The target was a MobV family relaxase from Enterobacteriaceae, possibly a single domain of it.

Target sequence: MYAICRVGKIKSQSQLSQAQSHNLRQRETFNADPLKTSNNEILYGSPFVRDDVNKRLEESGVKIRKDSVLCAEMILTASPEFFNTDNSFKEWKNENLNFLKNKYGENLINVIIHNDEKTPHLHAIITPIISDKNNNRLSMKEFYQ

Starting antibody Fv, numbered sequentially along each chain: VH: DVQLQESGPSLVKPSQTLSLTCSVTGDSITNKLDSWIRKFPGNRLEYMGYVSFGDRDYYNPSLKSRISITRDTSKNQYYLDLNSVTTEDTATYYCANYISVYWGQGTLVTVSA VL: DIVLTQSPATLSVTPGNSVSLSCRASQSIDDFLHWYQQKSHESPRLLIKAATILHSGIPSRFSGSGSGTDFTLSINSVETEDFGMYFCQQLLSYLLTFGGGTKLEIK

The predicted pose of the binder on its target:
């Protein structure tokens, strides 16, 4: 089972680049010592978060205003005692990935897991696009109501 | 110690398929950006594409439907297929891992009648 | 496409002197830039990551600076083993592109 720790807002291209930078810099740090196994991995999407988000926004045809939330960053984790075996971690990872895919569909852009702290954290990037029968709109408020 | 090694033919005829293998030792190809890069005569580098874990593989648009990058995690290998080659595909081909930190030694492939 | 323009194309230097190599991006790439060295008959070697971060095992005479569109690789007191090709690469966009290179040669 999982618990949502927080949901953040990404409102600018600079913030998209920062989210992408986090993914890439984590990989660079572990690649500097190639004998250590990286615990951070991309479970869905690509390292190029900014391009992937912008592609989804462009293809959906939504209007982007100055105050628009371009995407949400969702962080999922669970209590430390839940991760007491390899099977419980693997099961938790797969269940949360499936949950995110089922709930968010085309709006799920990226999922990366971070294993470099006390407990694993799942970072997901999600576009808050609301689809009606003949148009799409970008609304963080409506998406999470 | 991570090592990447290219293998495959050094000579390919025009219109054929160029097929190369990257063998990786010292680390798993799992969770890496398994990439191919080539260097043309004249020292121009071109990023050809990558395969990742997820549904977002990438191929350079200039190569479009001619390129395929695949992997076999049980062998810790990944592969390049480049279809319908011409003499303009003559280059040194490198495999590289995530963010091009580790490179293979490169293999020169000549496309000639 | 993000185009990287390196200058000069060739730079001649006497060992012991310092040099600066330029890489200019056609649009802002923040700090998403790597620098590589490639000596004759060798594979490229990563020197600088994220525009300014010295890669492990690279001598401290190498340094990187810049962000946005203008980037510089500096080599303080060039040594004879530093001669070869230098490339920049952008990593902001999934169409990863390289600069055309600068050849560093003995004067």

All structures and outcomes here were computed by structure prediction, and none was measured at the bench.

Variant 1 changed heavy-chain arginine 56 to isoleucine, light-chain phenylalanine 32 to leucine and light-chain tyrosine 94 to alanine, and came out about level with the starting design, which remained the running best. Position 56 lost its salt bridge to target Asp52, and the smaller Leu32 kept target Gln20, Ser21 and Leu24 but not Ser17. Ala94 still lay against target Phe48. The pose shifted, and new heavy-chain contacts with target Phe48 and Ala32 may have offset the losses.

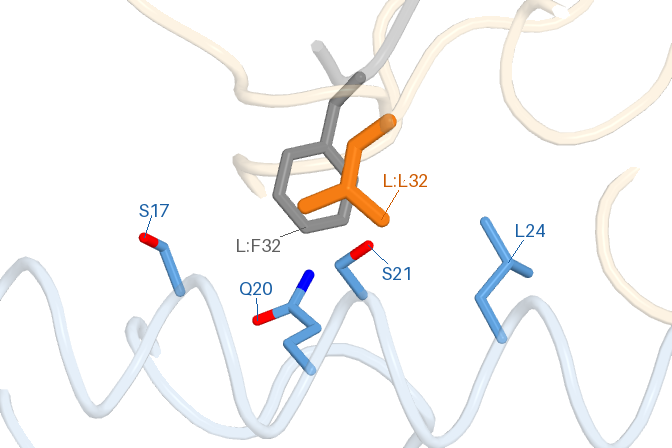
Light-chain phenylalanine 32 (old side chain, gray) to leucine (new, orange), with target Ser17, Gln20, Ser21 and Leu24 in blue. Dashes in these pictures mark polar contacts in a single prediction; the description keeps to bonds found in a majority of the models.

Changing light-chain aspartate 30 to valine and lysine 49 to asparagine put variant 2 ahead in the prediction, making it the running best. In CDR-L1, Val30 traded a hydrogen bond to target Ser17 for packing, while framework Asn49 only grazed target Gln26 and Glu28. In the shifted pose, light-chain Asp31 lost its salt bridge to target Arg25, but light-chain Tyr94 gained hydrogen bonds to target Asp51 and Asp52, a plausible source of the advantage.

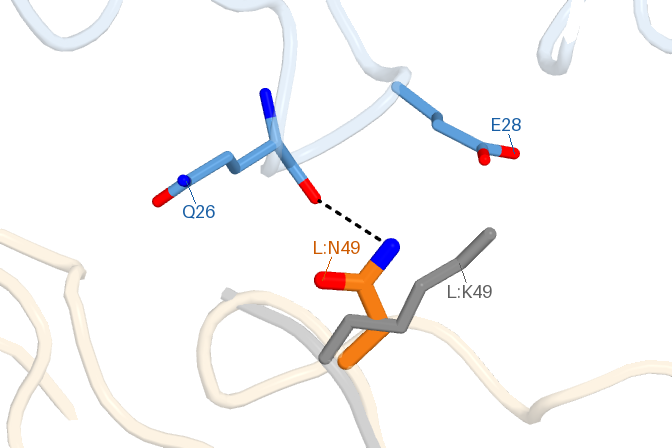
Light-chain lysine 49 to asparagine near target Gln26 and Glu28, with the old binder superposed on the new pose.

Variant 3, with heavy-chain tyrosine 98 to isoleucine and light-chain tyrosine 94 to valine, came out behind. Ile98 lost the contact with target Pro47. Val94, in CDR-L3, kept target Phe48 and its own backbone bond to Asp51 but, lacking a hydroxyl, gave up the other hydrogen bonds to Asp51 and Asp52.

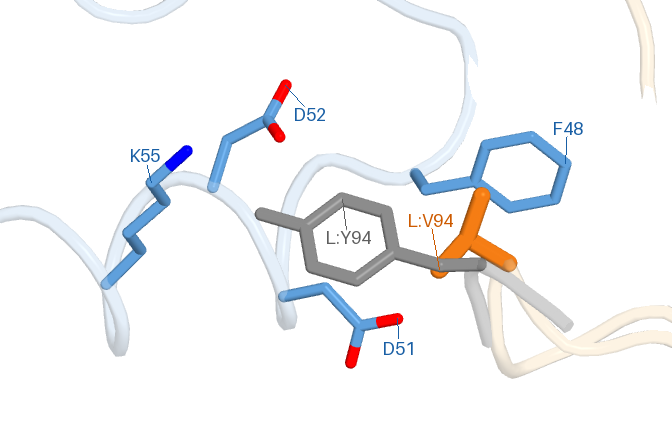
Light-chain tyrosine 94 to valine, with target Phe48, Asp51, Asp52 and Lys55.

Light-chain aspartate 31 to valine and leucine 96 to valine left variant 4 far behind. Val96 still met target Phe48, but the nonpolar Val31 could not keep the hydrogen bond to target Ser21. Light-chain Tyr94 also lost bonds to target Asp51 and Asp52, so the cost was probably spread over both loops.

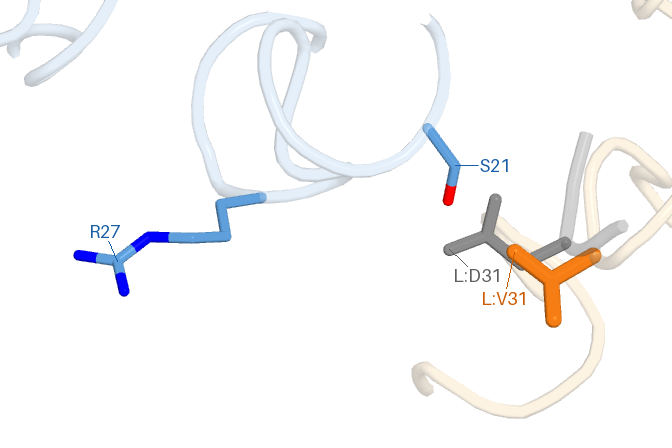
Light-chain aspartate 31 to valine, with target Ser21 and Arg27.

Variant 5 combined heavy-chain leucine 33 to tyrosine with light-chain phenylalanine 32 to tyrosine and asparagine 49 to serine, and fell behind. Tyr33 kept target Pro47 but lost Phe48, and Ser49 only brushed target Asn31. Tyr32 hydrogen-bonded to the backbone of target Gln20 and Ser21 but left Leu24. The pose moved, again costing light-chain Tyr94 hydrogen bonds.

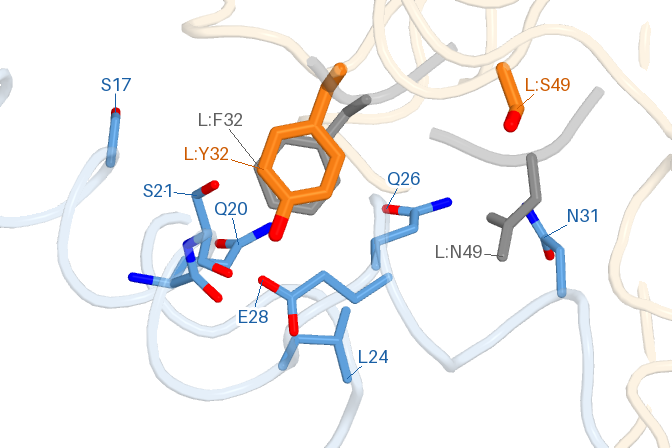
Light-chain phenylalanine 32 to tyrosine and asparagine 49 to serine, with target Gln20, Ser21, Leu24 and Asn31.

With heavy-chain asparagine 31 to methionine and light-chain phenylalanine 32 to aspartate, variant 6 came out far behind. Met31 gained packing on target Glu41. Asp32 hydrogen-bonded to target Ser21 but lost Gln20 and Leu24, suggesting that a short, charged side chain covered this helix poorly.

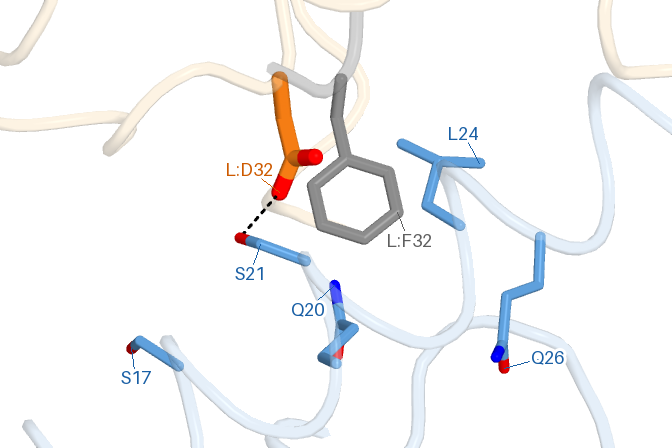
Light-chain phenylalanine 32 to aspartate, with target Gln20, Ser21 and Leu24.

Variant 7 changed light-chain phenylalanine 32 to tyrosine and isoleucine 53 to threonine, and trailed the running best. Tyr32 again exchanged target Leu24 for Gln26 and backbone hydrogen bonds, while Thr53 in CDR-L2 lost the packing on target Glu28. The added bonds apparently did not make up for the lost packing.

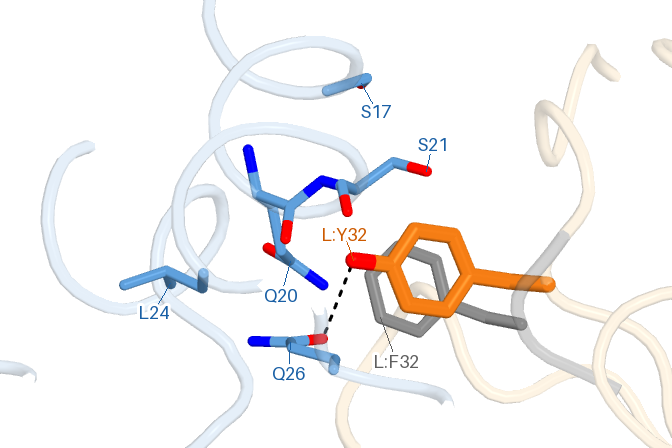
Light-chain phenylalanine 32 to tyrosine, with target Gln20, Ser21, Leu24 and Gln26.

The prediction placed variant 8, light-chain asparagine 49 to lysine and tyrosine 94 to serine, behind. Lys49 made only a glancing contact with target Asn31. Ser94 hydrogen-bonded to target Asp51 but no longer to Asp52, which suggested that the reach of tyrosine mattered as well as its hydroxyl.

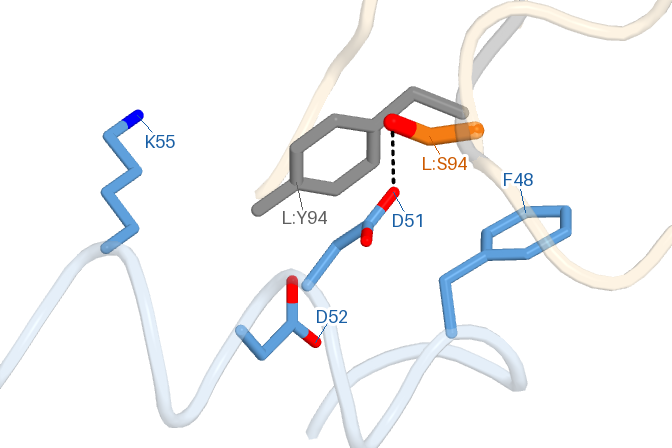
Light-chain tyrosine 94 to serine, with target Phe48, Asp51 and Asp52.

Variant 9 paired heavy-chain arginine 56 to serine with light-chain phenylalanine 32 to leucine, and finished far behind. Ser56 touched target Ser46 instead of Gly45, and Leu32 held only target Ser21. Light-chain Tyr94 lost a bond to the backbone of target Asp51. Leucine had kept more of the helix in variant 1, so the shifted pose may have mattered more than leucine itself.

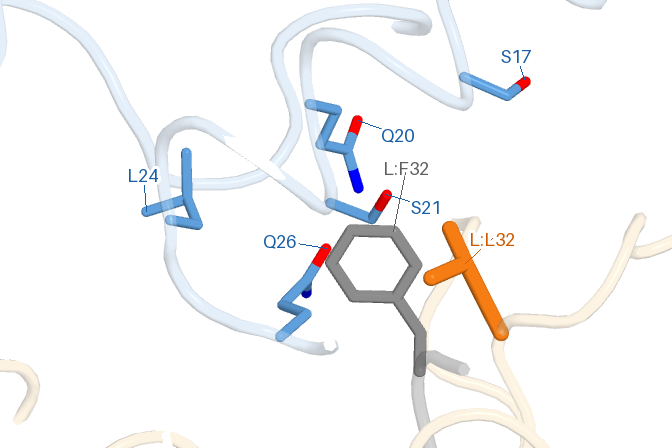
Light-chain phenylalanine 32 to leucine, with target Gln20, Ser21 and Leu24.

Light-chain leucine 92 to methionine and serine 93 to leucine sent variant 10 far behind. Met92 kept the backbone bond to target Gln20 but packed on Ser17 and Gln20 instead of Arg50. Leu93 placed a nonpolar group against charged target Asp51, which may have been unfavorable, though the contacts did not clearly explain so large a drop.

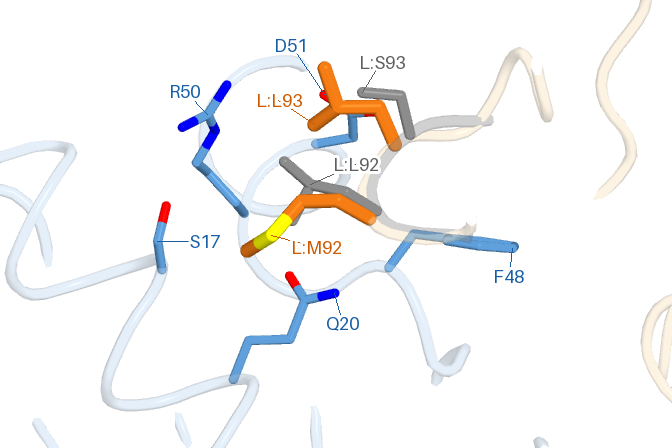
Light-chain leucine 92 to methionine and serine 93 to leucine, with target Ser17, Gln20, Arg50 and Asp51.

Variant 11, light-chain aspartate 31 to histidine and alanine 50 to tyrosine, came out behind. His31 hydrogen-bonded to target Ser21 and Arg25, and Tyr50 packed on Arg25 and Pro34. These gains came with a shifted pose that parted heavy-chain Arg56 from target Gly45 and cost light-chain Tyr94 bonds to target Asp51 and Asp52, perhaps outweighing them.

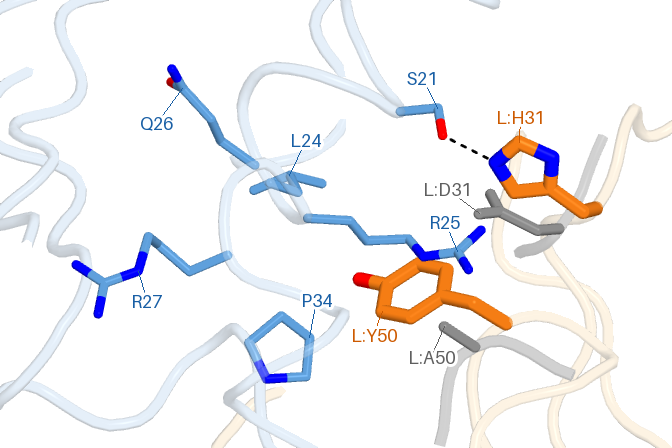
Light-chain alanine 50 to tyrosine and aspartate 31 to histidine, with target Ser21, Arg25 and Pro34.

Variant 12, heavy-chain serine 52 to phenylalanine and valine 101 to alanine, came out ahead and became the running best. Ser52 in CDR-H2 had made no stable contact, whereas Phe52 lay against target Ile42, Ser46 and Pro47. Ala101 only grazed target Ala32, and heavy-chain Ile99 reached target Phe30. An aromatic ring covering a largely nonpolar patch was the likeliest explanation, though it was not tested alone.

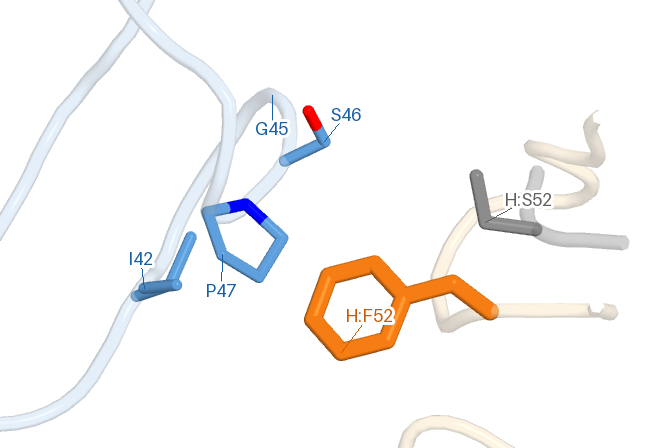
Heavy-chain serine 52 to phenylalanine, with target Ile42, Ser46 and Pro47.

Heavy-chain tyrosine 98 to glycine, with light-chain phenylalanine 32 to leucine and leucine 91 to tyrosine, moved variant 13 ahead, and it took over as the running best. Position 98 had no stable contact before or after. Leu32 kept target Gln20 and Ser21 but lost Gln26. Tyr91, replacing a barely engaged leucine, packed on target Leu24 and bonded through its backbone to Gln20, while light-chain Asp31 regained its salt bridge to target Arg25. The smaller residue at 32 may have made room for the new ring.

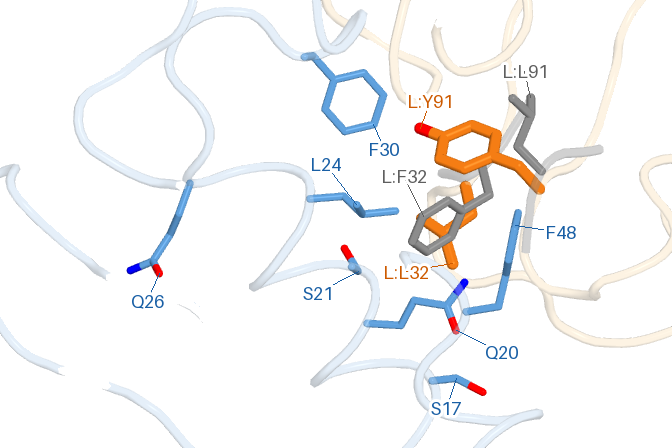
Light-chain phenylalanine 32 to leucine and leucine 91 to tyrosine, with target Gln20, Ser21, Leu24 and Gln26.

Variant 14, light-chain tyrosine 91 to valine and serine 93 to arginine, roughly tied with the running best and was not kept. Val91 retained the backbone bond but lost target Leu24, which light-chain Leu32 picked up in the shifted pose. Arg93 formed a salt bridge with target Asp51 but lay near the like-charged Arg50, so the effects may have cancelled.

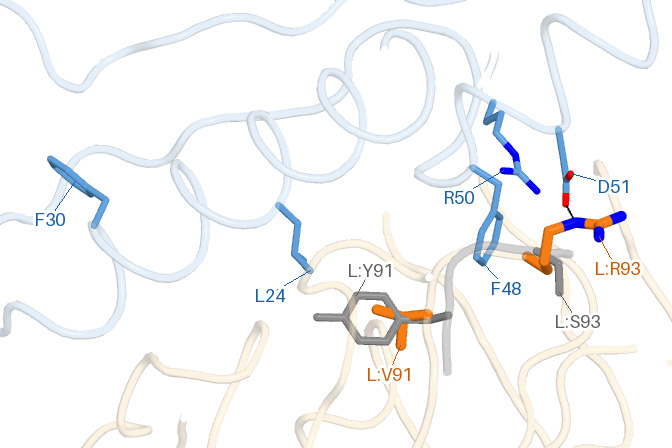
Light-chain tyrosine 91 to valine and serine 93 to arginine, with target Leu24, Arg50 and Asp51.

Variant 15 changed light-chain valine 30 to tyrosine, aspartate 31 to glutamine and asparagine 49 to threonine, and fell far behind. Tyr30 kept target Ser17 and Gln18, and Thr49 gained a hydrogen bond to target Glu28. Neutral Gln31, however, lost both the hydrogen bond to target Ser21 and the salt bridge to Arg25, probably contributing to the drop. The pose also shifted, loosening neighboring light-chain contacts with that helix.

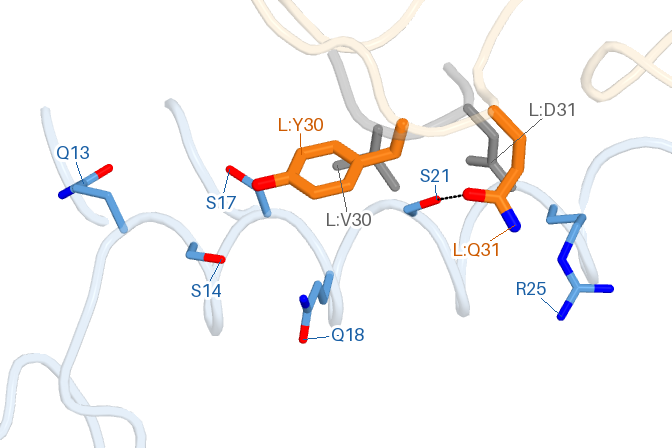
Light-chain valine 30 to tyrosine and aspartate 31 to glutamine, with target Ser17, Gln18, Ser21 and Arg25.

The best design overall was variant 13, which also carried the changes from variants 2 and 12. It came out far ahead of the start, with a confidently predicted interface.

Final sequence: VH: DVQLQESGPSLVKPSQTLSLTCSVTGDSITNKLDSWIRKFPGNRLEYMGYVFFGDRDYYNPSLKSRISITRDTSKNQYYLDLNSVTTEDTATYYCANGISAYWGQGTLVTVSA VL: DIVLTQSPATLSVTPGNSVSLSCRASQSIVDLLHWYQQKSHESPRLLINAATILHSGIPSRFSGSGSGTDFTLSINSVETEDFGMYFCQQYLSYLLTFGGGTKLEIK

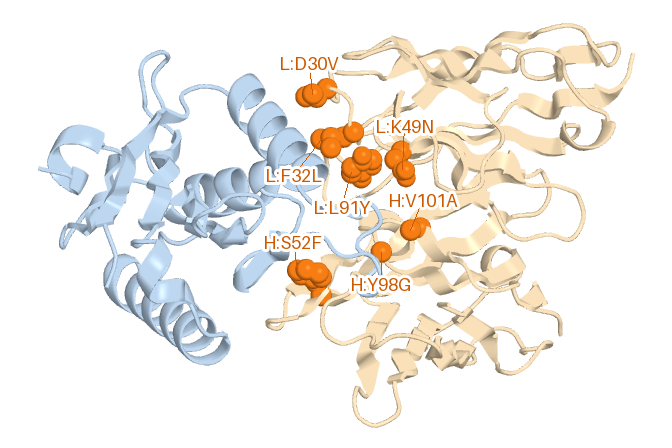
The final complex, with the target pale blue, the binder pale orange and side chains that differ from the start as orange spheres.

Along the target helix from Ser17 to Arg25, the predictions favored nonpolar packing from light-chain Val30, Leu32 and Leu92, with light-chain Tyr91 and heavy-chain Ile99 covering Leu24. They favored aspartate at light-chain 31, facing target Ser21 and Arg25, and tyrosine at light-chain 94, spanning target Phe48, Asp51 and Asp52. The target stretch from Ile42 to Phe48 suited aromatic and aliphatic side chains: heavy-chain Leu33, Tyr50, Phe52 and Phe53, and light-chain Leu96.

Although every change was tested alongside others, the predictions argued against replacing light-chain Asp31, placing tyrosine or aspartate at light-chain 32, or combining methionine and leucine at light-chain 92 and 93. They also disfavored disturbing the hydrogen bonds of light-chain Tyr94 once these had formed, even in exchange for new contacts elsewhere.